# Mutating a nanobody against an NmrA-like domain

The target was an NmrA-like domain from Pentapetalae.

Target sequence: MTENSKILIIEVTGNLGHEIAKASLQYSHPTFTLVRDSAFSDPLKSLKLQSLQNFGATLFKGSLEDEASLIEAVKKVDGVICTVSAKQVLDQKLLIKVIKQVGSIRF

Starting nanobody, numbered sequentially along the chain: DVQLVESGGGLVHPGGSLRLSCAASGRTSSINYMGWFRQAPGKDREFVAAISRSNGNTYYADSVQGRFTISRDNDKNSVYLQMNSLKPEDTAVYYCAAFVIESSYYYYRYSLYWGRGTQVTVSS

All structures and effects on binding came from computer predictions, not measurements.

## Histidine in place of Leu112

Under histidine in place of the binder's Leu112, predicted affinity went down. This CDR3 leucine had rested against target Gln50. The candidate could not be placed reliably on the target, so the cost of the more polar side chain had no visible explanation.

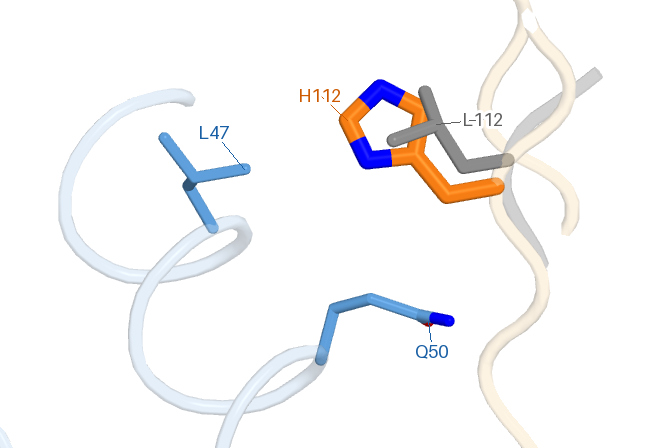
Histidine (orange) in place of Leu112 (gray), with target Leu47 and Gln50 (blue). Throughout, dashed lines are the polar contacts of just the one model drawn; the discussion ignores those that don't recur across predictions.

## Valine in place of Tyr33, phenylalanine in place of Tyr108

These mutations probably impaired binding severely, and no dependable complex emerged. In CDR1, Tyr33 had hydrogen-bonded to the target backbone at Phe40, Ser41 and Asp42. In CDR3, Tyr108 had lain against target Val35, Phe40 and Lys61 and hydrogen-bonded to Asp37. Both replacements removed a hydroxyl, but their effects could not be separated.

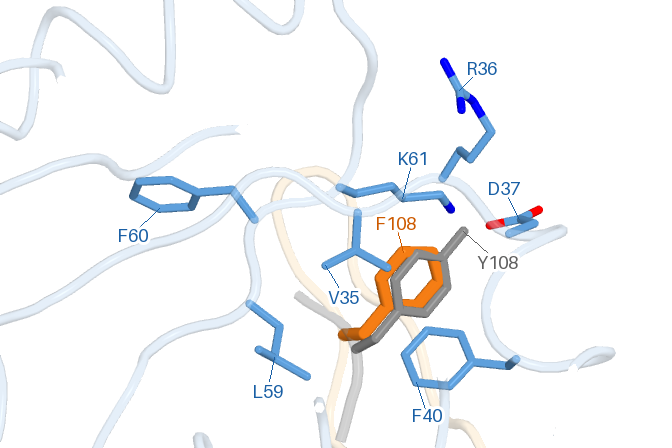
Phenylalanine in place of Tyr108, with target residues including Val35, Asp37, Phe40 and Lys61.

## Glycine in place of Tyr107, phenylalanine in place of Tyr108

This pair greatly weakened predicted affinity and left the binding geometry uncertain. The binder's Tyr107 had covered target Thr58 and Phe60. Glycine offered no side chain for that surface and may have loosened CDR3, while phenylalanine could not reproduce the neighboring tyrosine's side-chain hydrogen bond.

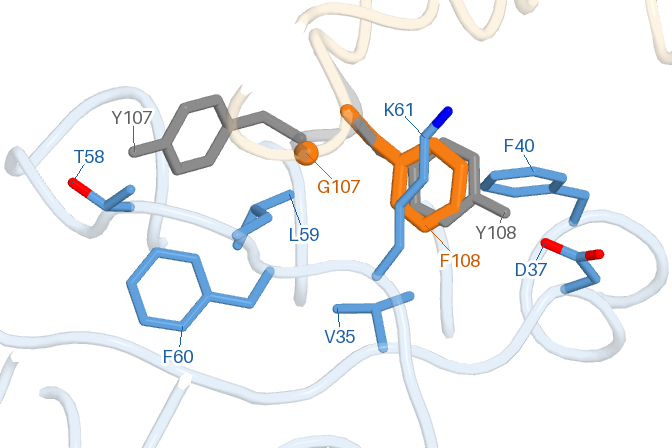
Glycine in place of Tyr107 and phenylalanine in place of Tyr108, with target Asp37, Thr58, Phe60 and nearby residues.

## Glycine in place of Tyr107, phenylalanine in place of Tyr108 and Tyr110

The prediction for this triple mutation was far worse, again without a credible pose. The binder's Tyr110 had touched target Phe40, Ser46, Leu49, Gln50 and Leu59. Because the other two mutations had already fared badly together, the candidate said little about position 110.

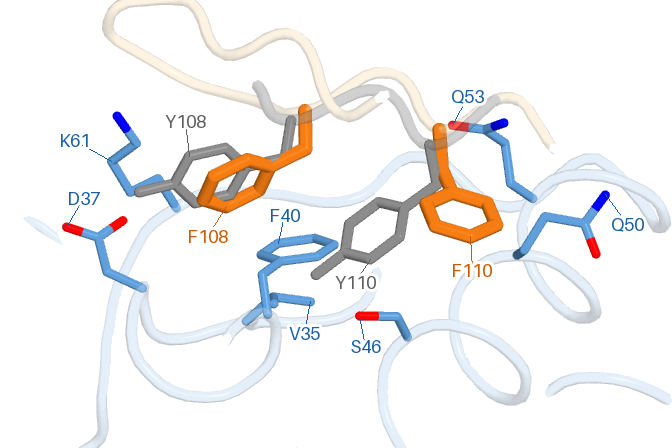
Phenylalanine in place of Tyr108 and Tyr110, with target residues including Asp37, Phe40 and Gln50.

## Aspartate in place of Tyr108

Taken alone, aspartate in place of Tyr108 was expected to bind much less tightly than the parent. No reliable pose was available, but the chemistry suggested two problems: the ring that had covered target Val35 and Phe40 was gone, and a negative charge had been introduced near target Asp37.

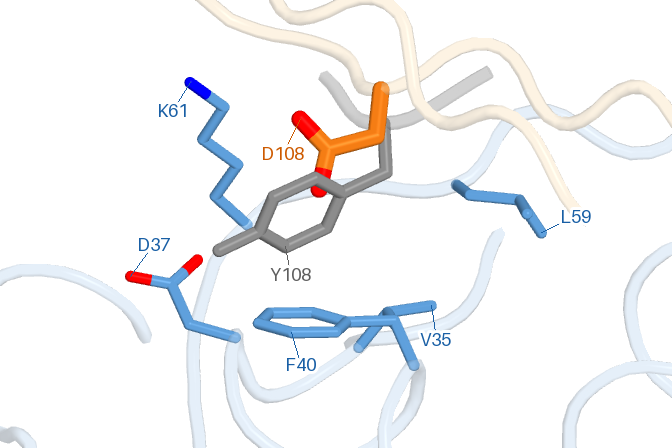
Aspartate in place of Tyr108, with target Val35, Asp37, Phe40, Leu59 and Lys61.

## Tryptophan in place of Phe99, glutamate in place of Tyr110

With these CDR3 mutations introduced, modelled affinity rose. Tryptophan kept the phenylalanine's contact with target Leu47 and also reached Pro43, packing against it and hydrogen-bonding to its backbone. The indole NH offered a donor that phenylalanine lacked.

Glutamate covered less surface than tyrosine but retained target Ser46, Gln50 and a backbone hydrogen bond to Gln53. The binder's Tyr108 also gained contacts with target Asp37 and Leu59. Either mutation could have driven the gain, and both passed into the new parent.

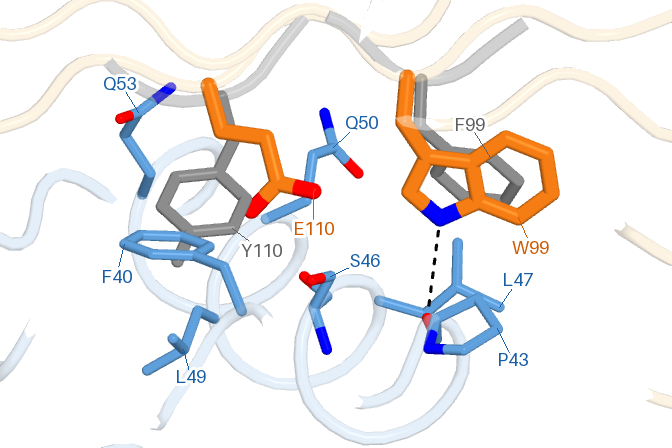
Tryptophan in place of Phe99 and glutamate in place of Tyr110, with target Pro43, Leu47, Gln50 and their neighbors.

## Histidine in place of Tyr33

Under this CDR1 mutation, computed affinity went up. Of the tyrosine's hydrogen bonds to the target backbone, histidine kept only the one to Ser41, but it packed against Ser41 as well as Pro43. The binder's Glu110 also came to touch target Phe40. A smaller polar ring apparently fitted better despite making fewer hydrogen bonds, and His33 was carried forward.

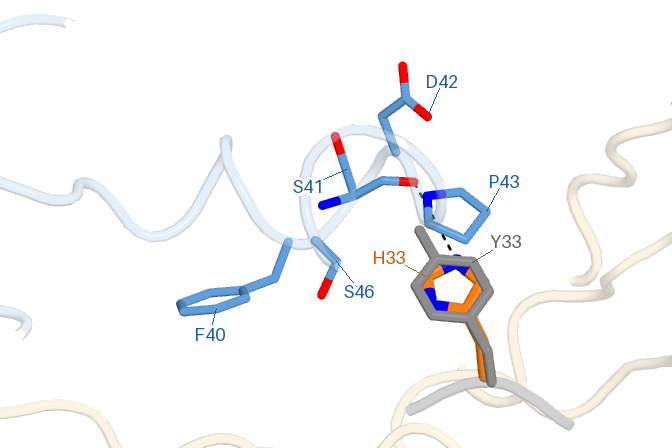
Histidine in place of Tyr33, with target Phe40, Ser41, Asp42, Pro43 and Ser46.

## Proline in place of His33, leucine in place of Ser103, histidine in place of Leu112

Together these mutations probably did major damage to binding, and the binder's position became uncertain. Proline could not supply the histidine's hydrogen bond to target Ser41, nor leucine the serine's bond to target Lys61. His112 had already been unfavorable alone, so all three were plausible contributors.

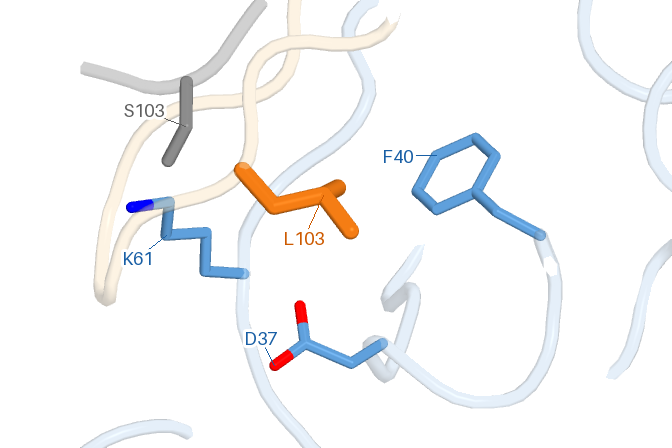
Leucine in place of Ser103, laid onto the parent's pose, with target Asp37, Phe40 and Lys61.

## Isoleucine in place of His33, threonine in place of Ser104

This combination weakened predicted affinity. Isoleucine still touched target Ser41 but lost the hydrogen bond and the contact with Pro43. The binder's Trp99 also lost its bond to target Pro43 and its packing on Leu47, although some contacts formed elsewhere. Thr104 in CDR3 preserved the backbone bond to target Lys61, making position 33 the likelier, though unproven, cause.

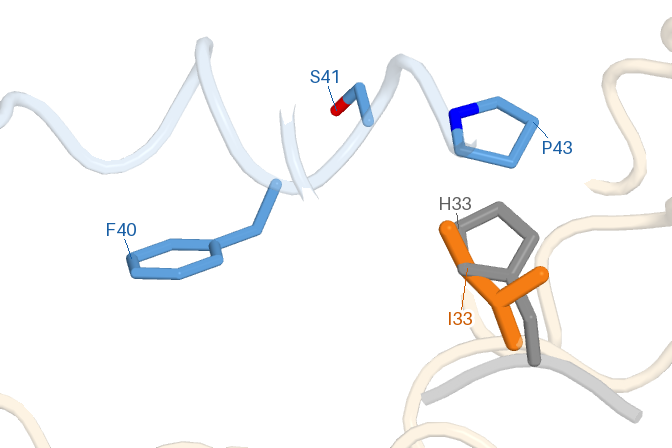
Isoleucine in place of His33, with target Phe40, Ser41 and Pro43.

## Phenylalanine in place of Tyr107

In a word, the prediction for this mutation was neutral. Phenylalanine lay against target Thr58 and Phe60 just as tyrosine had, suggesting that the ring did the work and the hydroxyl was dispensable. The parent kept Tyr107.

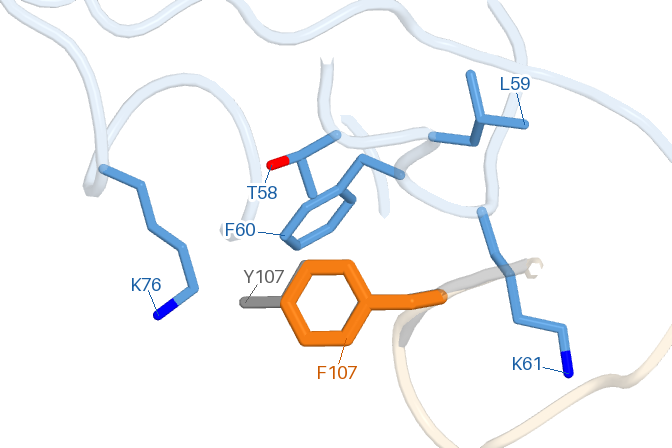
Phenylalanine in place of Tyr107, with target Thr58, Phe60 and surrounding residues.

## Tryptophan in place of Tyr59, valine in place of Ile101 and Glu110

This candidate was predicted to bind more tightly than the parent. In CDR2, Trp59 stayed against target Pro43 but gave up the tyrosine's hydrogen bond to Ser41. Val101 maintained contact with target Phe40. Val110 lost target Ser46 while keeping Phe40, Gln50 and the backbone bond to Gln53.

An uncharged side chain beside target Phe40 may have been easier to bury than glutamate, but the contacts, mostly retained or lost, did not explain the gain. All three mutations entered the parent without individual credit.

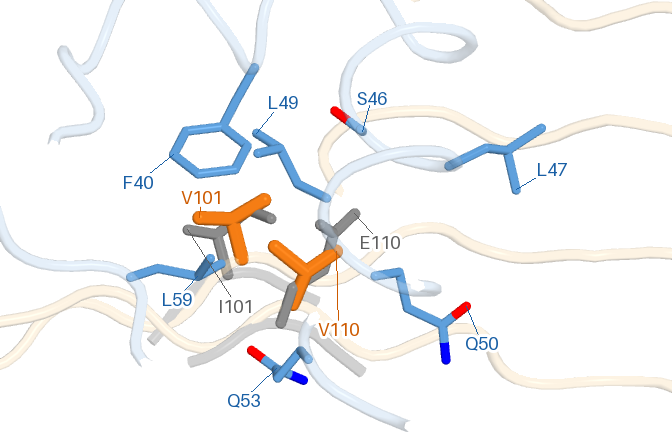
Valine in place of Glu110 and Ile101, with target residues including Phe40, Gln50 and Gln53.

## Phenylalanine in place of Ala50, glutamate in place of Ser104

With this pair introduced, predicted affinity fell. Phe50 in CDR2 touched target Pro43, as alanine had, and Glu104 kept the backbone bond to target Lys61. However, the binder's Trp99 lost its hold on Pro43, and His33 switched its hydrogen bond from target Ser41 to Phe40. The added ring may have crowded these neighbors.

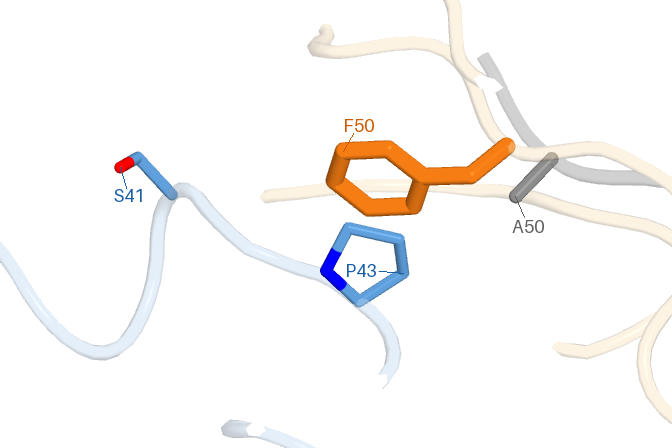
Phenylalanine in place of Ala50, with target Ser41 and Pro43.

## Arginine in place of Tyr108

Under arginine in place of Tyr108, modelled affinity went down. Arginine formed a salt bridge with target Asp37 and kept the backbone pairing with Leu59, but it lost Val35 and brought a positive charge close to Lys61. The binder's Ser103 and Ser104 both lost their hydrogen bonds to that lysine. With opposite target charges flanking this site, a neutral ring seemed to suit it better than either charge.

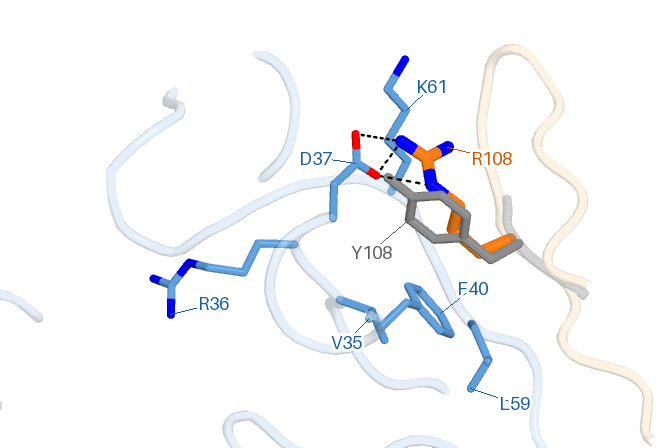
Arginine in place of Tyr108, with target Val35, Asp37, Lys61 and adjacent residues.

## Methionine in place of Ala50, threonine in place of Val110

These mutations probably impaired binding. Thr110 kept the valine's contacts and added a backbone hydrogen bond to target Gln50, as did the binder's Ser111 and Leu112. Met50 touched target Pro43, but the binder's His33 lost both Ser41 and Pro43. Crowding at position 50 was again plausible, although threonine's share was unknown.

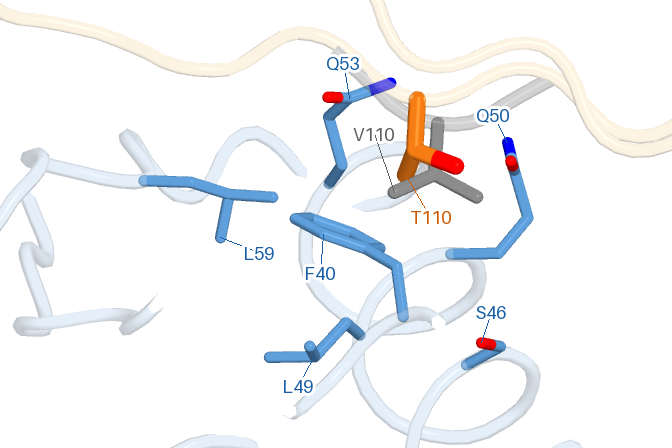
Threonine in place of Val110, with target residues including Phe40, Gln50 and Gln53.

## Aspartate in place of Glu102

This mutation left predicted affinity about as it was. Neither side chain at this CDR3 position made lasting contact with the target, and the charge was conserved. The parent retained Glu102.

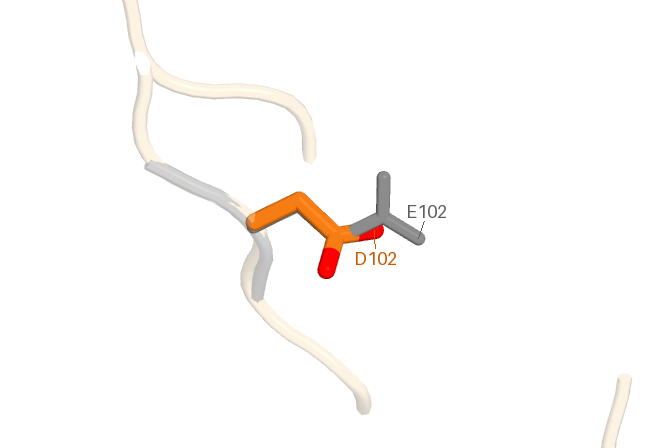
Aspartate in place of Glu102, with no target residue near enough to draw.

## Phenylalanine in place of Val101, threonine in place of Arg109

The computed verdict on this CDR3 pair was worse. Phe101 met target Phe40, as valine had, and Thr109 only grazed target Gln53, like the arginine before it. The binder even gained contacts with target Arg36 and Leu49, so the contacts did not account for the decline.

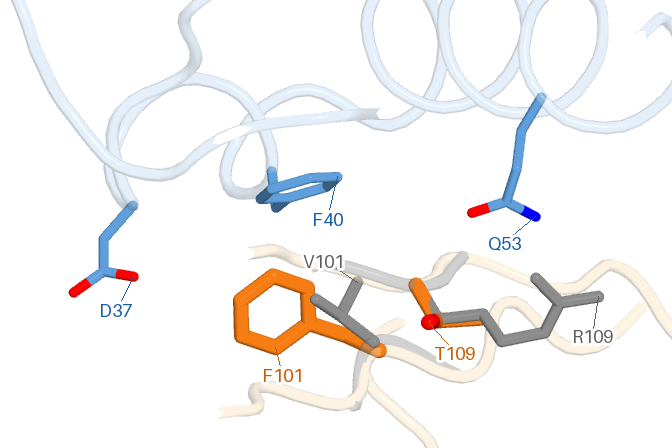
Phenylalanine in place of Val101 and threonine in place of Arg109, with target Asp37, Phe40 and Gln53.

## Proline in place of Arg109

Taken alone, proline in place of Arg109 was predicted to bind far less tightly than the parent. Both residues merely brushed target Gln53, but the binder's Ser104 lost its backbone bond to target Lys61 and other CDR3 contacts shifted. Proline restricts backbone angles and lacks an amide hydrogen, so it may have strained the stretch between Tyr108 and Val110.

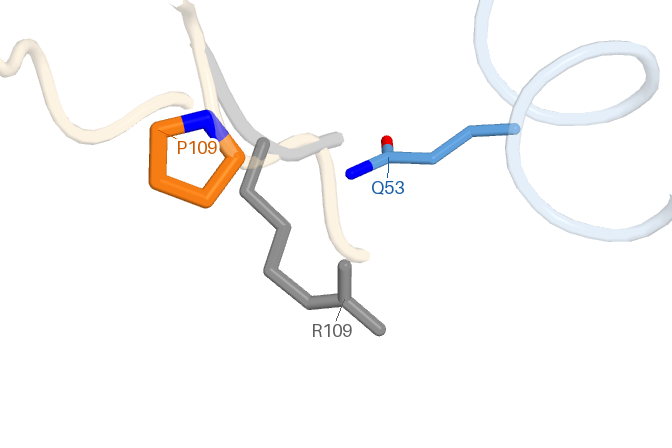
Proline in place of Arg109, with target Gln53.

## The resulting design and the target's preferences

The best design carried His33, Trp59, Trp99, Val101 and Val110. Its predicted binding was far better than that of the starting nanobody, with moderate confidence in the interface.

Final sequence: DVQLVESGGGLVHPGGSLRLSCAASGRTSSINHMGWFRQAPGKDREFVAAISRSNGNTWYADSVQGRFTISRDNDKNSVYLQMNSLKPEDTAVYYCAAWVVESSYYYYRVSLYWGRGTQVTVSS

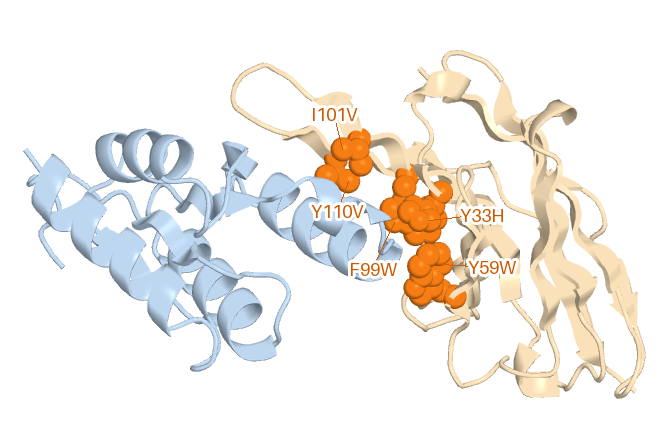
The final complex, with the target pale blue, the binder pale orange and the mutated side chains as orange spheres.

Along the target strand from Leu59 to Lys61, the predictions favored backbone pairing by the binder's Tyr106 and Tyr108, with Ser103 and Ser104 holding Lys61. Position 108 did best as tyrosine, covering target Val35 and Phe40 while hydrogen-bonding to Asp37. At 107, either tyrosine or phenylalanine served against target Phe60.

On the target's helical surface, they favored a compact polar ring at binder position 33, facing Ser41 and Pro43. The best combination also set Trp59, Trp99 and a small Ala50 around target Pro43, and valines at 101 and 110 against Phe40, although these choices were never isolated. Framework Phe47 and Phe37 covered target Leu44 and Leu47, respectively.

The predictions argued against a charge at binder position 108, proline at 109 and histidine at 112. Less certainly, because other mutations accompanied them, they also disfavored bulk at 50, glycine at 107 and side chains unable to hydrogen-bond at 33.